Designing a minibinder against a glutaredoxin-like protein

A phenylalanine on one strand of the target, a glutaredoxin-like protein from Boreoeutheria, forms a hydrophobic patch with a nearby leucine and methionine, flanked by charged side chains. What should a 94-residue helical minibinder offer such a surface? All structures and outcomes here are computed, and only experiments could confirm them.

Target sequence: MLWFQGNSMQLARSSLGLFLINCSASKTTLPVLTLFTKDPCPLCGKAKEVLKPYKNRFILQEVNVTLPENSAWYERYKFDIPVFHLCGQFLMMHRENTSKLEKQLLKLEQQSTGG

Starting binder: PFGYLSEAQLQLIRDKIAMFQNYAMNDDDFDLEDAEYMAKSILRHAGLSESEIERFFEKYGIEEKLREAYEQNLEAFKQKFIQIMNFIMALIQQ

Predicted complex (target, then binder):
């Protein structure tokens, strides 16, 4: 269920489990981009369309904050949706930013190839 | 200026401010749009309407302070953003 913090992990209770660990960009694994959504969310749909060119460079994990099990995320992000985390770390909110996403993906991909 | 906020709501706001401050410290592309949106996000979370946020920015010269620091250099800009977030938190906690 929970990991204690010590390695930049954030502890979260959700039906999606722990998605903050083992952030890698290799041939067999991809980093997880978490999109916090709500119903309705026209901006979330728009953001996914803009991010389509990058779809093969991450695994998209959607967290619907209106679901009862995600109420803690709702209270945190209800005014900022869509919100994106990459590998569990806050990356951007309200609008997609392909420049910030690409920089972070390149860092992870370089780490994998250098290994 | 701020209505009633429970301790749980105040703690969520503190956590969000800390997250934004940490993000700003570590983002080499942190810009005016980011800073202004984040400050407005905190005020919105504290219960201000869009018109109240606009008046807050005008009253305290938030946009002008951020722009002035941004035109100096990135470090000055990040420090000004951190200062403004601390200022907002202090007002919310009064």
């Amino acid at each position: 269920m929970l990991w204690f913090q010590g390695n930049s992990m954030q502890l979260a209770r959700s039906s999606l489990g722990l998605f903050l660990i083992n952030c890698s960009a290799s041939k067999t694994t991809l980093p997880v981009l978490t999109l916090f959504t709500k119903d309705p969310c026209p901006l979330c749909g728009k953001a996914k369309e803009v991010l389509k060119p990058y779809k093969n460079r991450f695994i998209l994990q959607e967290v619907n904050v209106t679901l009862p099990e995600n109420s803690a995320w709702y209270e945190r992000y209800k005014f900022d949706i869509p919100v994106f985390h990459l590998c569990g770390q806050f990356l951007m909110m309200h609008r997609e930013n392909t420049s910030k996403l690409e920089k972070q993906l390149l860092k992870l991909e370089q780490q994998s190839t250098g290994g | 200026p701020f209505g009633y906020l429970s301790e749980a709501q105040l703690q969520l706001i503190r956590d969000k401010i800390a997250m934004f401050q940490n993000y700003a410290m570590n983002d080499d592309d942190f810009d005016l749009e980011d800073a202004e949106y984040m400050a407005k996000s905190i005020l919105r979370h504290a219960g201000l309407s869009e018109s109240e946020i606009e008046r807050f920015f005008e009253k305290y010269g938030i946009e002008e302070k951020l722009r002035e620091a941004y035109e100096q250099n990135l470090e000055a800009f990040k420090q000004k953003f951190i200062q403004i977030m601390n200022f907002i938190m202090a007002l919310i906690q009064q």

The binder meets the site with its first two helices and the loop between them. Each variant is built on and compared with the baseline, the best design so far.

In the binder's loop, D27 forms a salt bridge with target K100. What happens when D27F trades that charge for an aromatic ring?

Result: The variant ranks far higher and becomes the baseline. F27 rests against target Q104, while binder D29 switches its salt bridge from target K103 to K100 and adds a backbone hydrogen bond there. The loop seems to gain packing while a neighboring acid takes over the charge pairing.

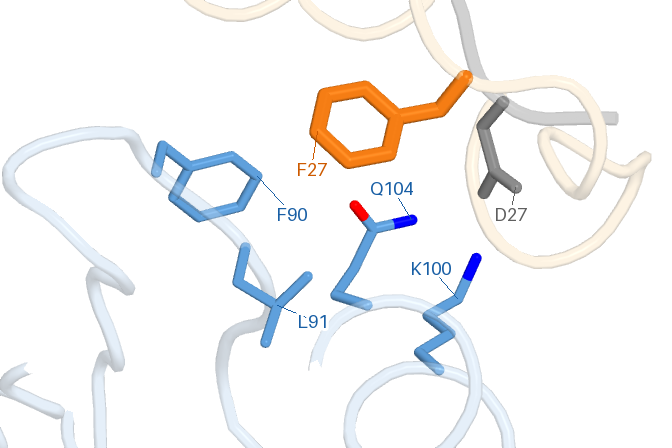
D27F, with the old side chain in gray, the new one in orange, and target F90, L91, K100 and Q104 in blue. These views use one predicted model apiece and draw its polar contacts as dashes; some don't hold up in repeat predictions, and the text doesn't count them.

F20, in the binder's first helix, lies against target F90 and M93. Does the added hydroxyl of F20Y matter?

Result: It is predicted to stabilize the complex and is kept. Y20 has the same partners, so its own contacts do not explain the gain. Small adjustments nearby may contribute: binder L12 and K16 now touch target R76 as H45 leaves it, and binder Y37 gains a hydrogen bond to target H94 while losing one to D80.

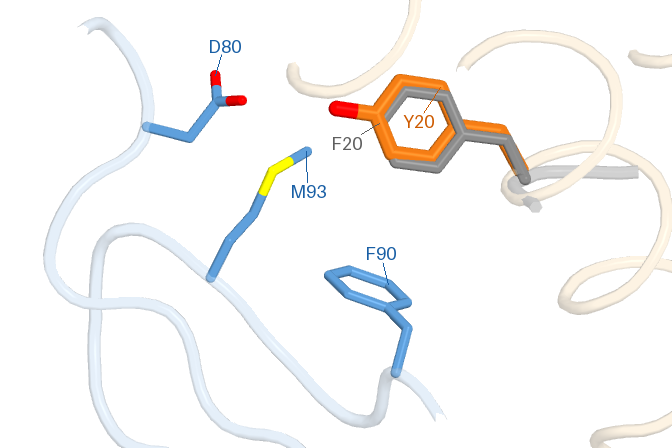
F20Y beside target D80, F90 and M93.

A turn along, binder Y23 touches target F90 and L91 and hydrogen-bonds to K100 and the L91 backbone. How does the larger ring of Y23W fare?

Result: It scores below the baseline. W23 contacts the same residues and bonds to the F90 and L91 backbone, but target K100 loses both its hydrogen bond from this position and its salt bridge with binder D29. The bulky indole may disturb the arrangement around that lysine.

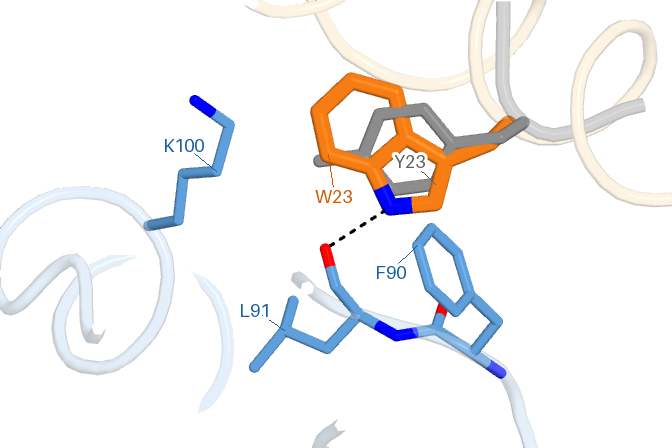
Y23W with target F90, L91 and K100.

Binder Y20 covers target F90 and M93. What if Y20K puts a flexible, positive side chain there?

Result: The substitution is computed to be strongly unfavorable. K20 pairs with target D80 and still touches M93, but the binder shifts, losing contacts with target F90, R76, L91 and K100. A salt bridge apparently cannot replace a ring on this hydrophobic patch.

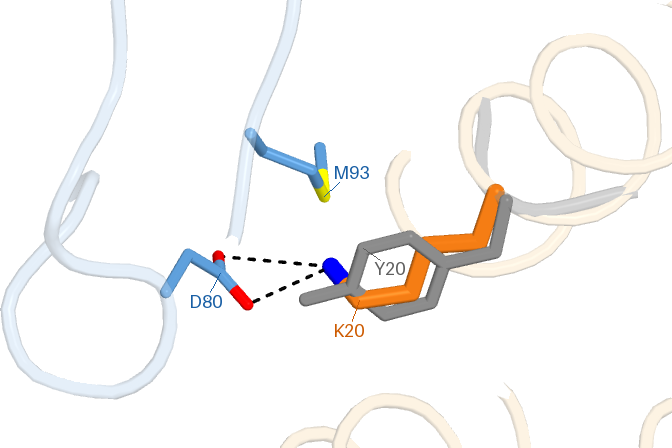
Y20K near target D80 and M93, with the old binder laid onto the new pose.

The binder's own E75, in its fifth helix, has no lasting contact with the target. What does shortening it with E75D do?

Result: The ranking is essentially unchanged, and the baseline stays. D75 keeps the charge and likewise finds no target partner.

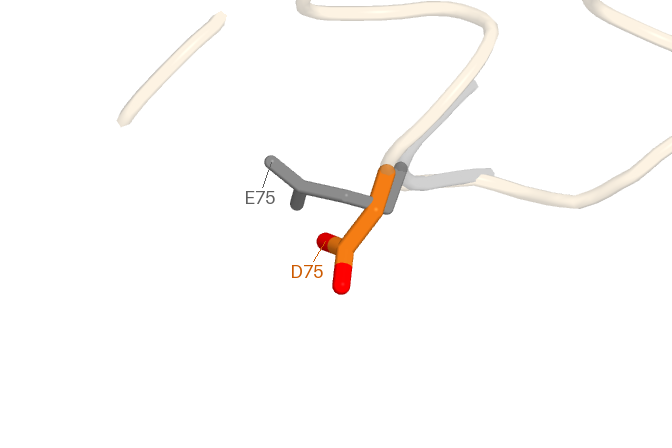
Binder E75D, with no target residue close enough to draw.

Binder D29 holds target K100 through a salt bridge and a backbone hydrogen bond. How does a broad ring compare, in D29W?

Result: It scores about level and is not kept. W29 spreads over target L91, K100, K103 and Q104, but the aspartate's bonds disappear, as does the hydrogen bond from binder Y23 to K100. New packing and lost polar contacts plausibly cancel.

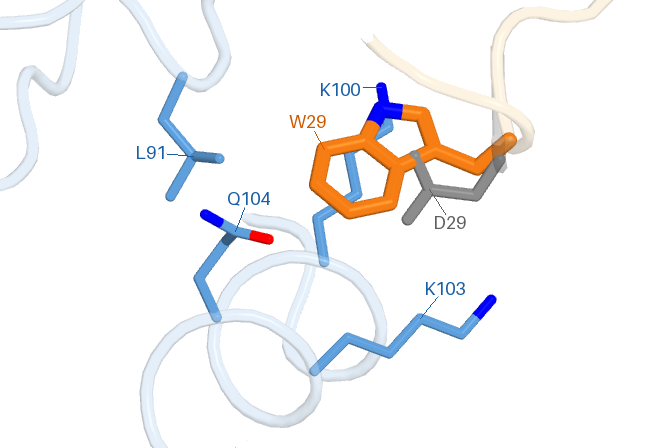
D29W among target L91, K100, K103 and Q104.

In the first helix, binder K16 pairs with target D80, touches R76 and bonds to its backbone. In the second, binder Y37 touches target M93 and H94 and hydrogen-bonds to the latter. What comes of making both nonpolar, with K16L and Y37M?

Result: The pair scores above the baseline, and both are carried forward. L16 lies against R76, M37 lies against H94, and binder E33 gains a salt bridge with target R95. Polar groups pay a price for shedding water, so nonpolar packing may be the better bargain, though neither substitution can be credited alone.

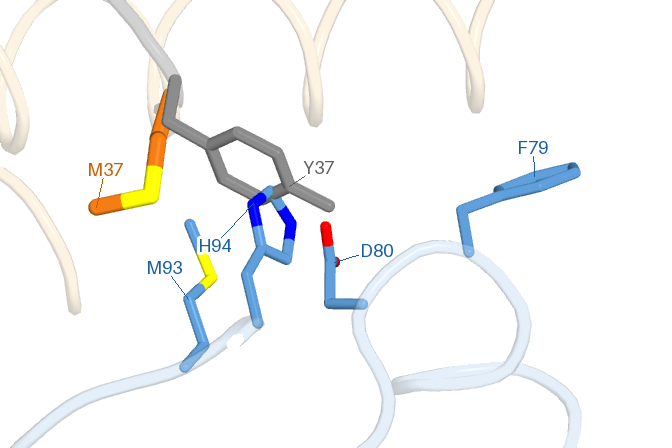
Y37M with target F79, D80, M93 and H94.

H45, in the binder's second helix, sits against target R76 and F79 and bonds to the R76 backbone, while binder M85, in the fifth, has no regular target partner. What do H45S and M85W do together?

Result: They are predicted to destabilize the complex. S45 only grazes F79, and W85 makes no lasting contact. Binder R44 gains a salt bridge with target D80, but binder L16 leaves R76 and Y23 loses its bond to target L91. The smaller side chain at 45 is the likelier cause, although it is not tested alone.

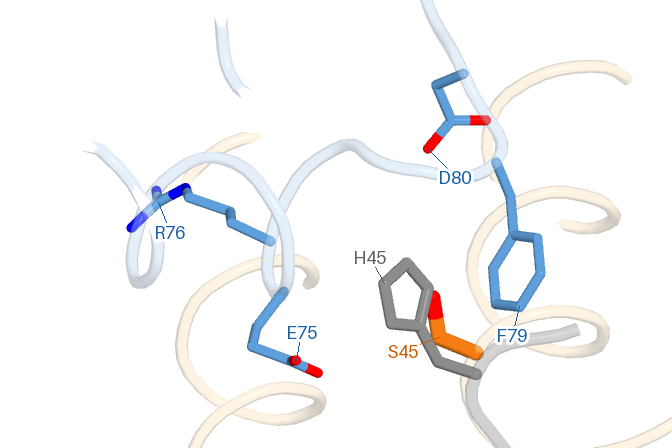
H45S near target E75, R76, F79 and D80.

F30, in the binder's loop, only brushes target K100. Does the polar replacement F30Q make a difference?

Result: The variant ranks lower. Q30 lightly touches target S99 and binder D31 pairs with K100, but binder D29 loses its bonds to that lysine and F27 leaves target Q104. Perhaps the F30 ring shapes the loop so that its neighbors can reach the target.

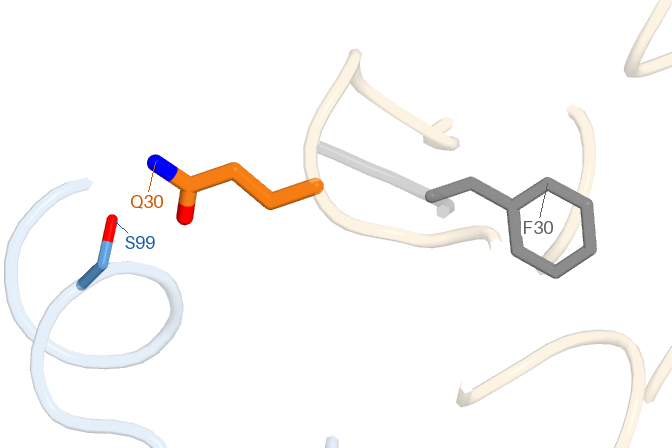
F30Q near target S99, with the old binder laid onto the new pose.

Binder M19, in the first helix, contacts target Y77 and F90, and binder R44, in the second, leans on target F79. What follows from M19F with R44I?

Result: This variant scores far below the baseline. I44 still meets F79, but F19 keeps only F90, and binder L12, Y20 and Y23 lose their packing against target R76, F90 and L91, respectively. Those losses along the first helix suggest that a rigid ring fits poorly where methionine could bend, though R44I may share the blame.

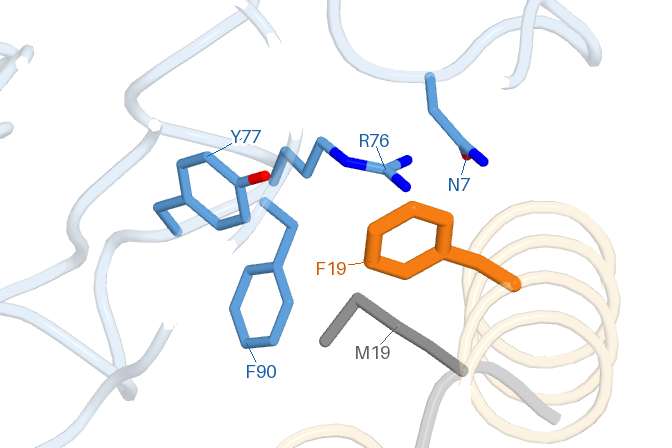
M19F with target N7, R76, Y77 and F90.

Binder L16 touches target R76, and binder H45 touches R76 and F79 while bonding to the R76 backbone. Where does L16Y combined with H45V land?

Result: It ranks far lower. Y16 reaches target R76 and Y77 and hydrogen-bonds to D80, while V45 loses R76 and scarcely reaches F79. Crowding at 16, lost coverage at 45, or both could be responsible.

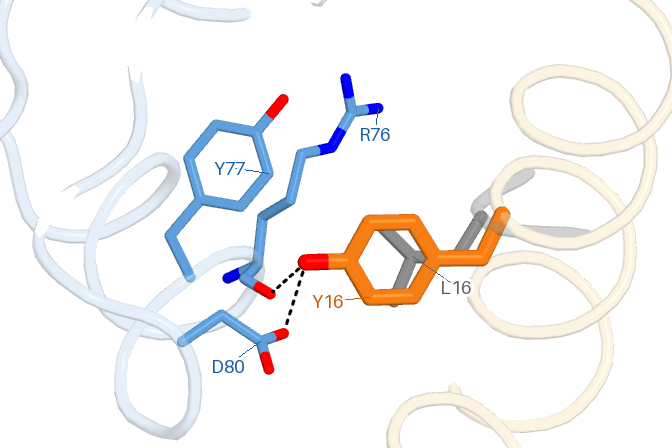
L16Y beside target R76, Y77 and D80.

Consider binder H45 alone, with its backbone bond to target R76 and its packing against R76 and F79. What does H45F do?

Result: It is computed to be about neutral, so histidine stays. F45 gives up the hydrogen bond but covers target R76, K78 and F79. Elsewhere, binder M37 gains target M93 and binder L12 loses target E75. A ring's packing may be sufficient here.

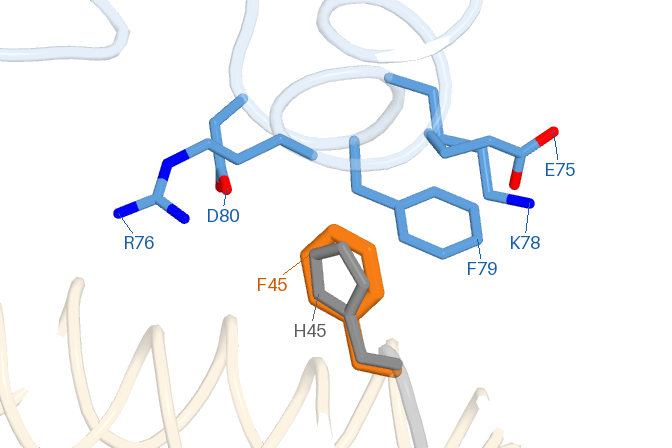
H45F with target E75, R76, K78, F79 and D80.

Binder Q83, in the fifth helix, makes no persistent contact with the target. Does adding a negative charge through Q83E register?

Result: The variant ranks alongside the baseline and is set aside. E83 also stays out of the interface, which probably explains the tie.

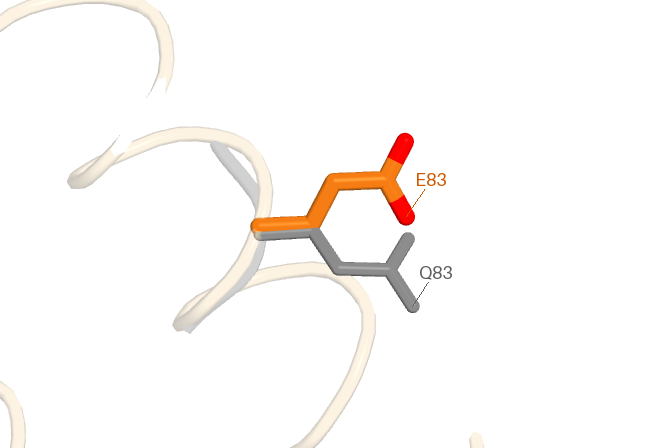
Binder Q83E, with no target residue near enough to show.

Binder F27 rests on target Q104, and binder E33, in the second helix, pairs with target R95. What about F27H together with the charge reversal E33K?

Result: Predicted stability hardly moves, and neither is kept. H27 just skims Q104, and K33 has no lasting partner. Unless the substitutions offset each other, neither original contact seems essential.

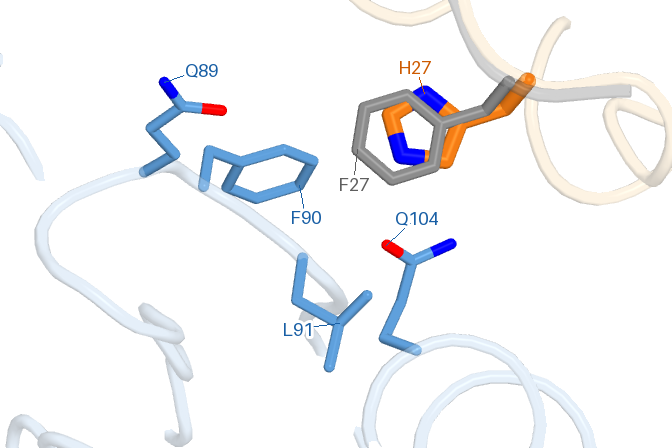
F27H near target Q89, F90, L91 and Q104.

Suppose F27I replaces the binder ring on target Q104 with a branched aliphatic side chain. What then?

Result: It scores about the same, and F27 remains. I27 makes only glancing contact with target K100 and Q104. This suggests that the large gain from D27F owes more to removing aspartate from an acid-rich loop than to the ring itself.

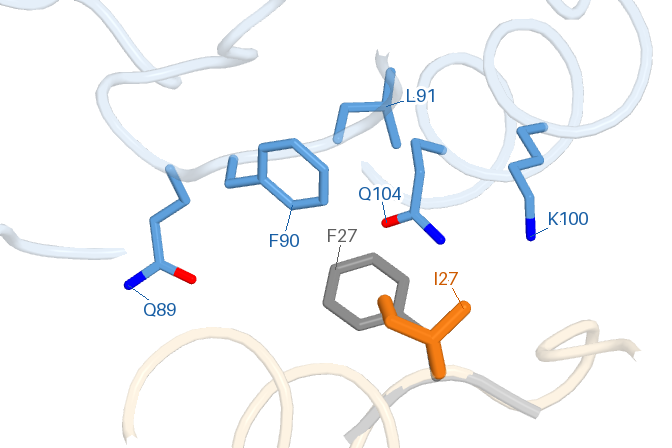
F27I with target Q89, F90, L91, K100 and Q104.

Return to binder Y23, which lies on target F90 and L91 and bonds to K100 and the L91 backbone. What happens when Y23A leaves only a methyl group?

Result: The substitution is computed to be roughly neutral and is not adopted. A23 still touches F90, and binder F27 now reaches L91, possibly making up for the missing tyrosine.

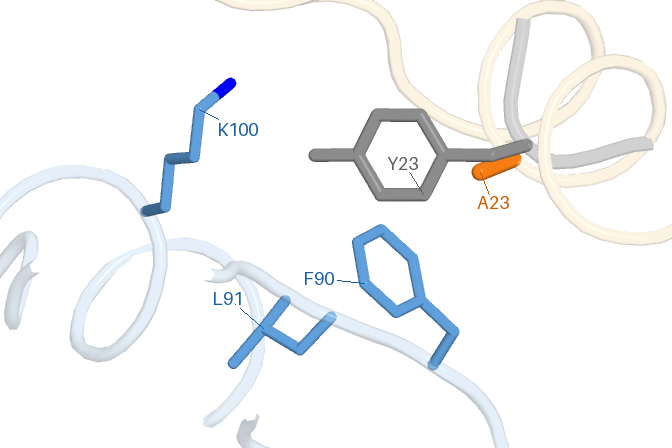
Y23A beside target F90, L91 and K100.

Now pair Y23A with F27Y, altering both the binder ring on target F90 and L91 and the one on target Q104. How does the combination rank?

Result: It is about even with the baseline, which stays. A23 keeps F90, while Y27 contacts L91 and Q104 and bonds to the F90 backbone. Binder Y20 also gains a hydrogen bond to target D80. Y27 appears to take over part of the role of Y23, with no net advantage.

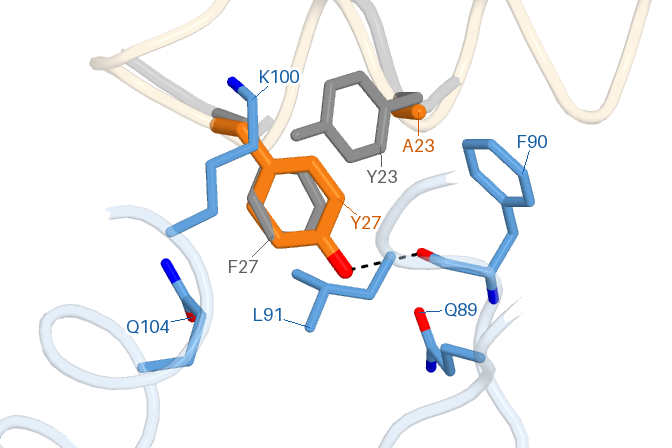
F27Y and Y23A with target Q89, F90, L91, K100 and Q104.

Binder L16 sits against target R76. What does the larger, still nonpolar L16F bring?

Result: It is predicted to destabilize the complex. F16 touches target Y77 as well as R76, but binder L12 loses target E75. As with the variant containing L16Y, an aromatic ring may be too bulky for this spot.

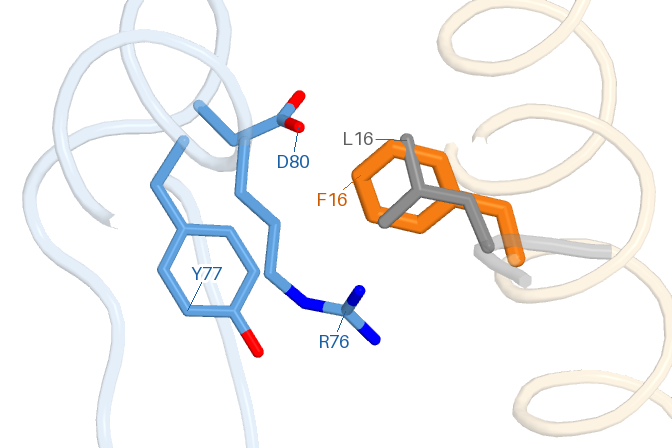
L16F near target R76, Y77 and D80.

Q9, early in the binder's first helix, has no consistent target contact. What is the effect of a positive charge there, with Q9K?

Result: The ranking barely changes, and the substitution is not kept. K9 comes near the like charge of target K78, but water may screen the repulsion between these flexible side chains.

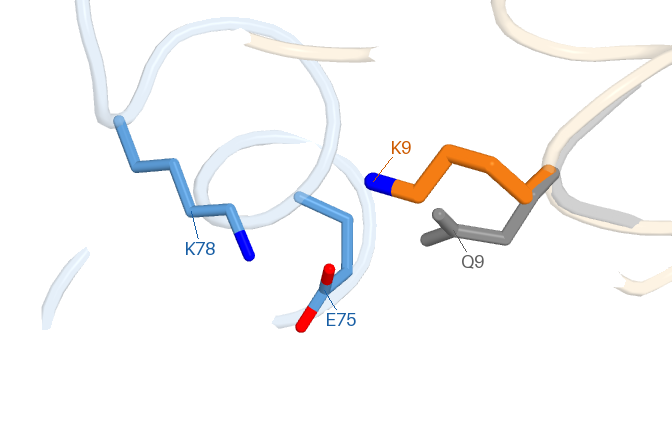
Q9K with target E75 and K78.

The best design overall carries K16L, F20Y, D27F and Y37M. It ranks far higher than the start, and its interface is predicted with confidence.

Final binder: PFGYLSEAQLQLIRDLIAMYQNYAMNFDDFDLEDAEMMAKSILRHAGLSESEIERFFEKYGIEEKLREAYEQNLEAFKQKFIQIMNFIMALIQQ

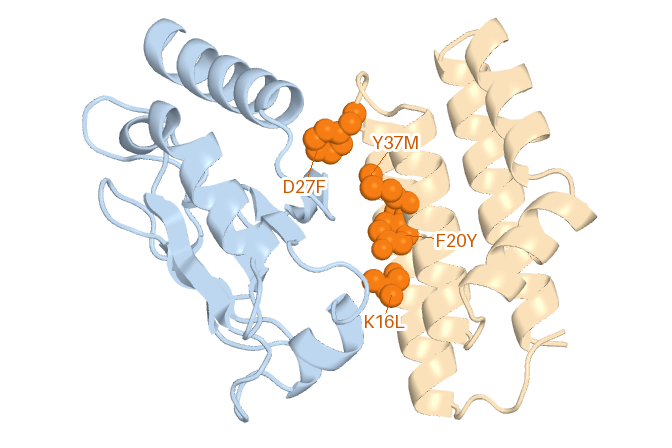
The whole final complex, with the target in pale blue, the binder in pale orange, and side chains that differ from the start as orange spheres.

So what does this target want? The predictions favor hydrophobic cover over target Y77, F90 and M93, supplied by a flexible methionine at binder position 19 and an aromatic ring at 20, preferably tyrosine. They favor leucine at binder 16 together with methionine at 37, facing target R76 and H94, and a histidine or phenylalanine ring at binder 45 against target R76 and F79. In the binder's loop, they favor an uncharged residue at 27 and phenylalanine at 30, with either an acid or a broad ring at 29 to meet target K100. Binder position 23 accepts tyrosine or alanine.

On the binder, the predictions argue against lysine at 20, aspartate at 27, glutamine at 30, tryptophan at 23 and aromatic bulk at 16. Small residues at 45, and M19F with R44I, also look unfavorable, though that evidence comes only from paired substitutions.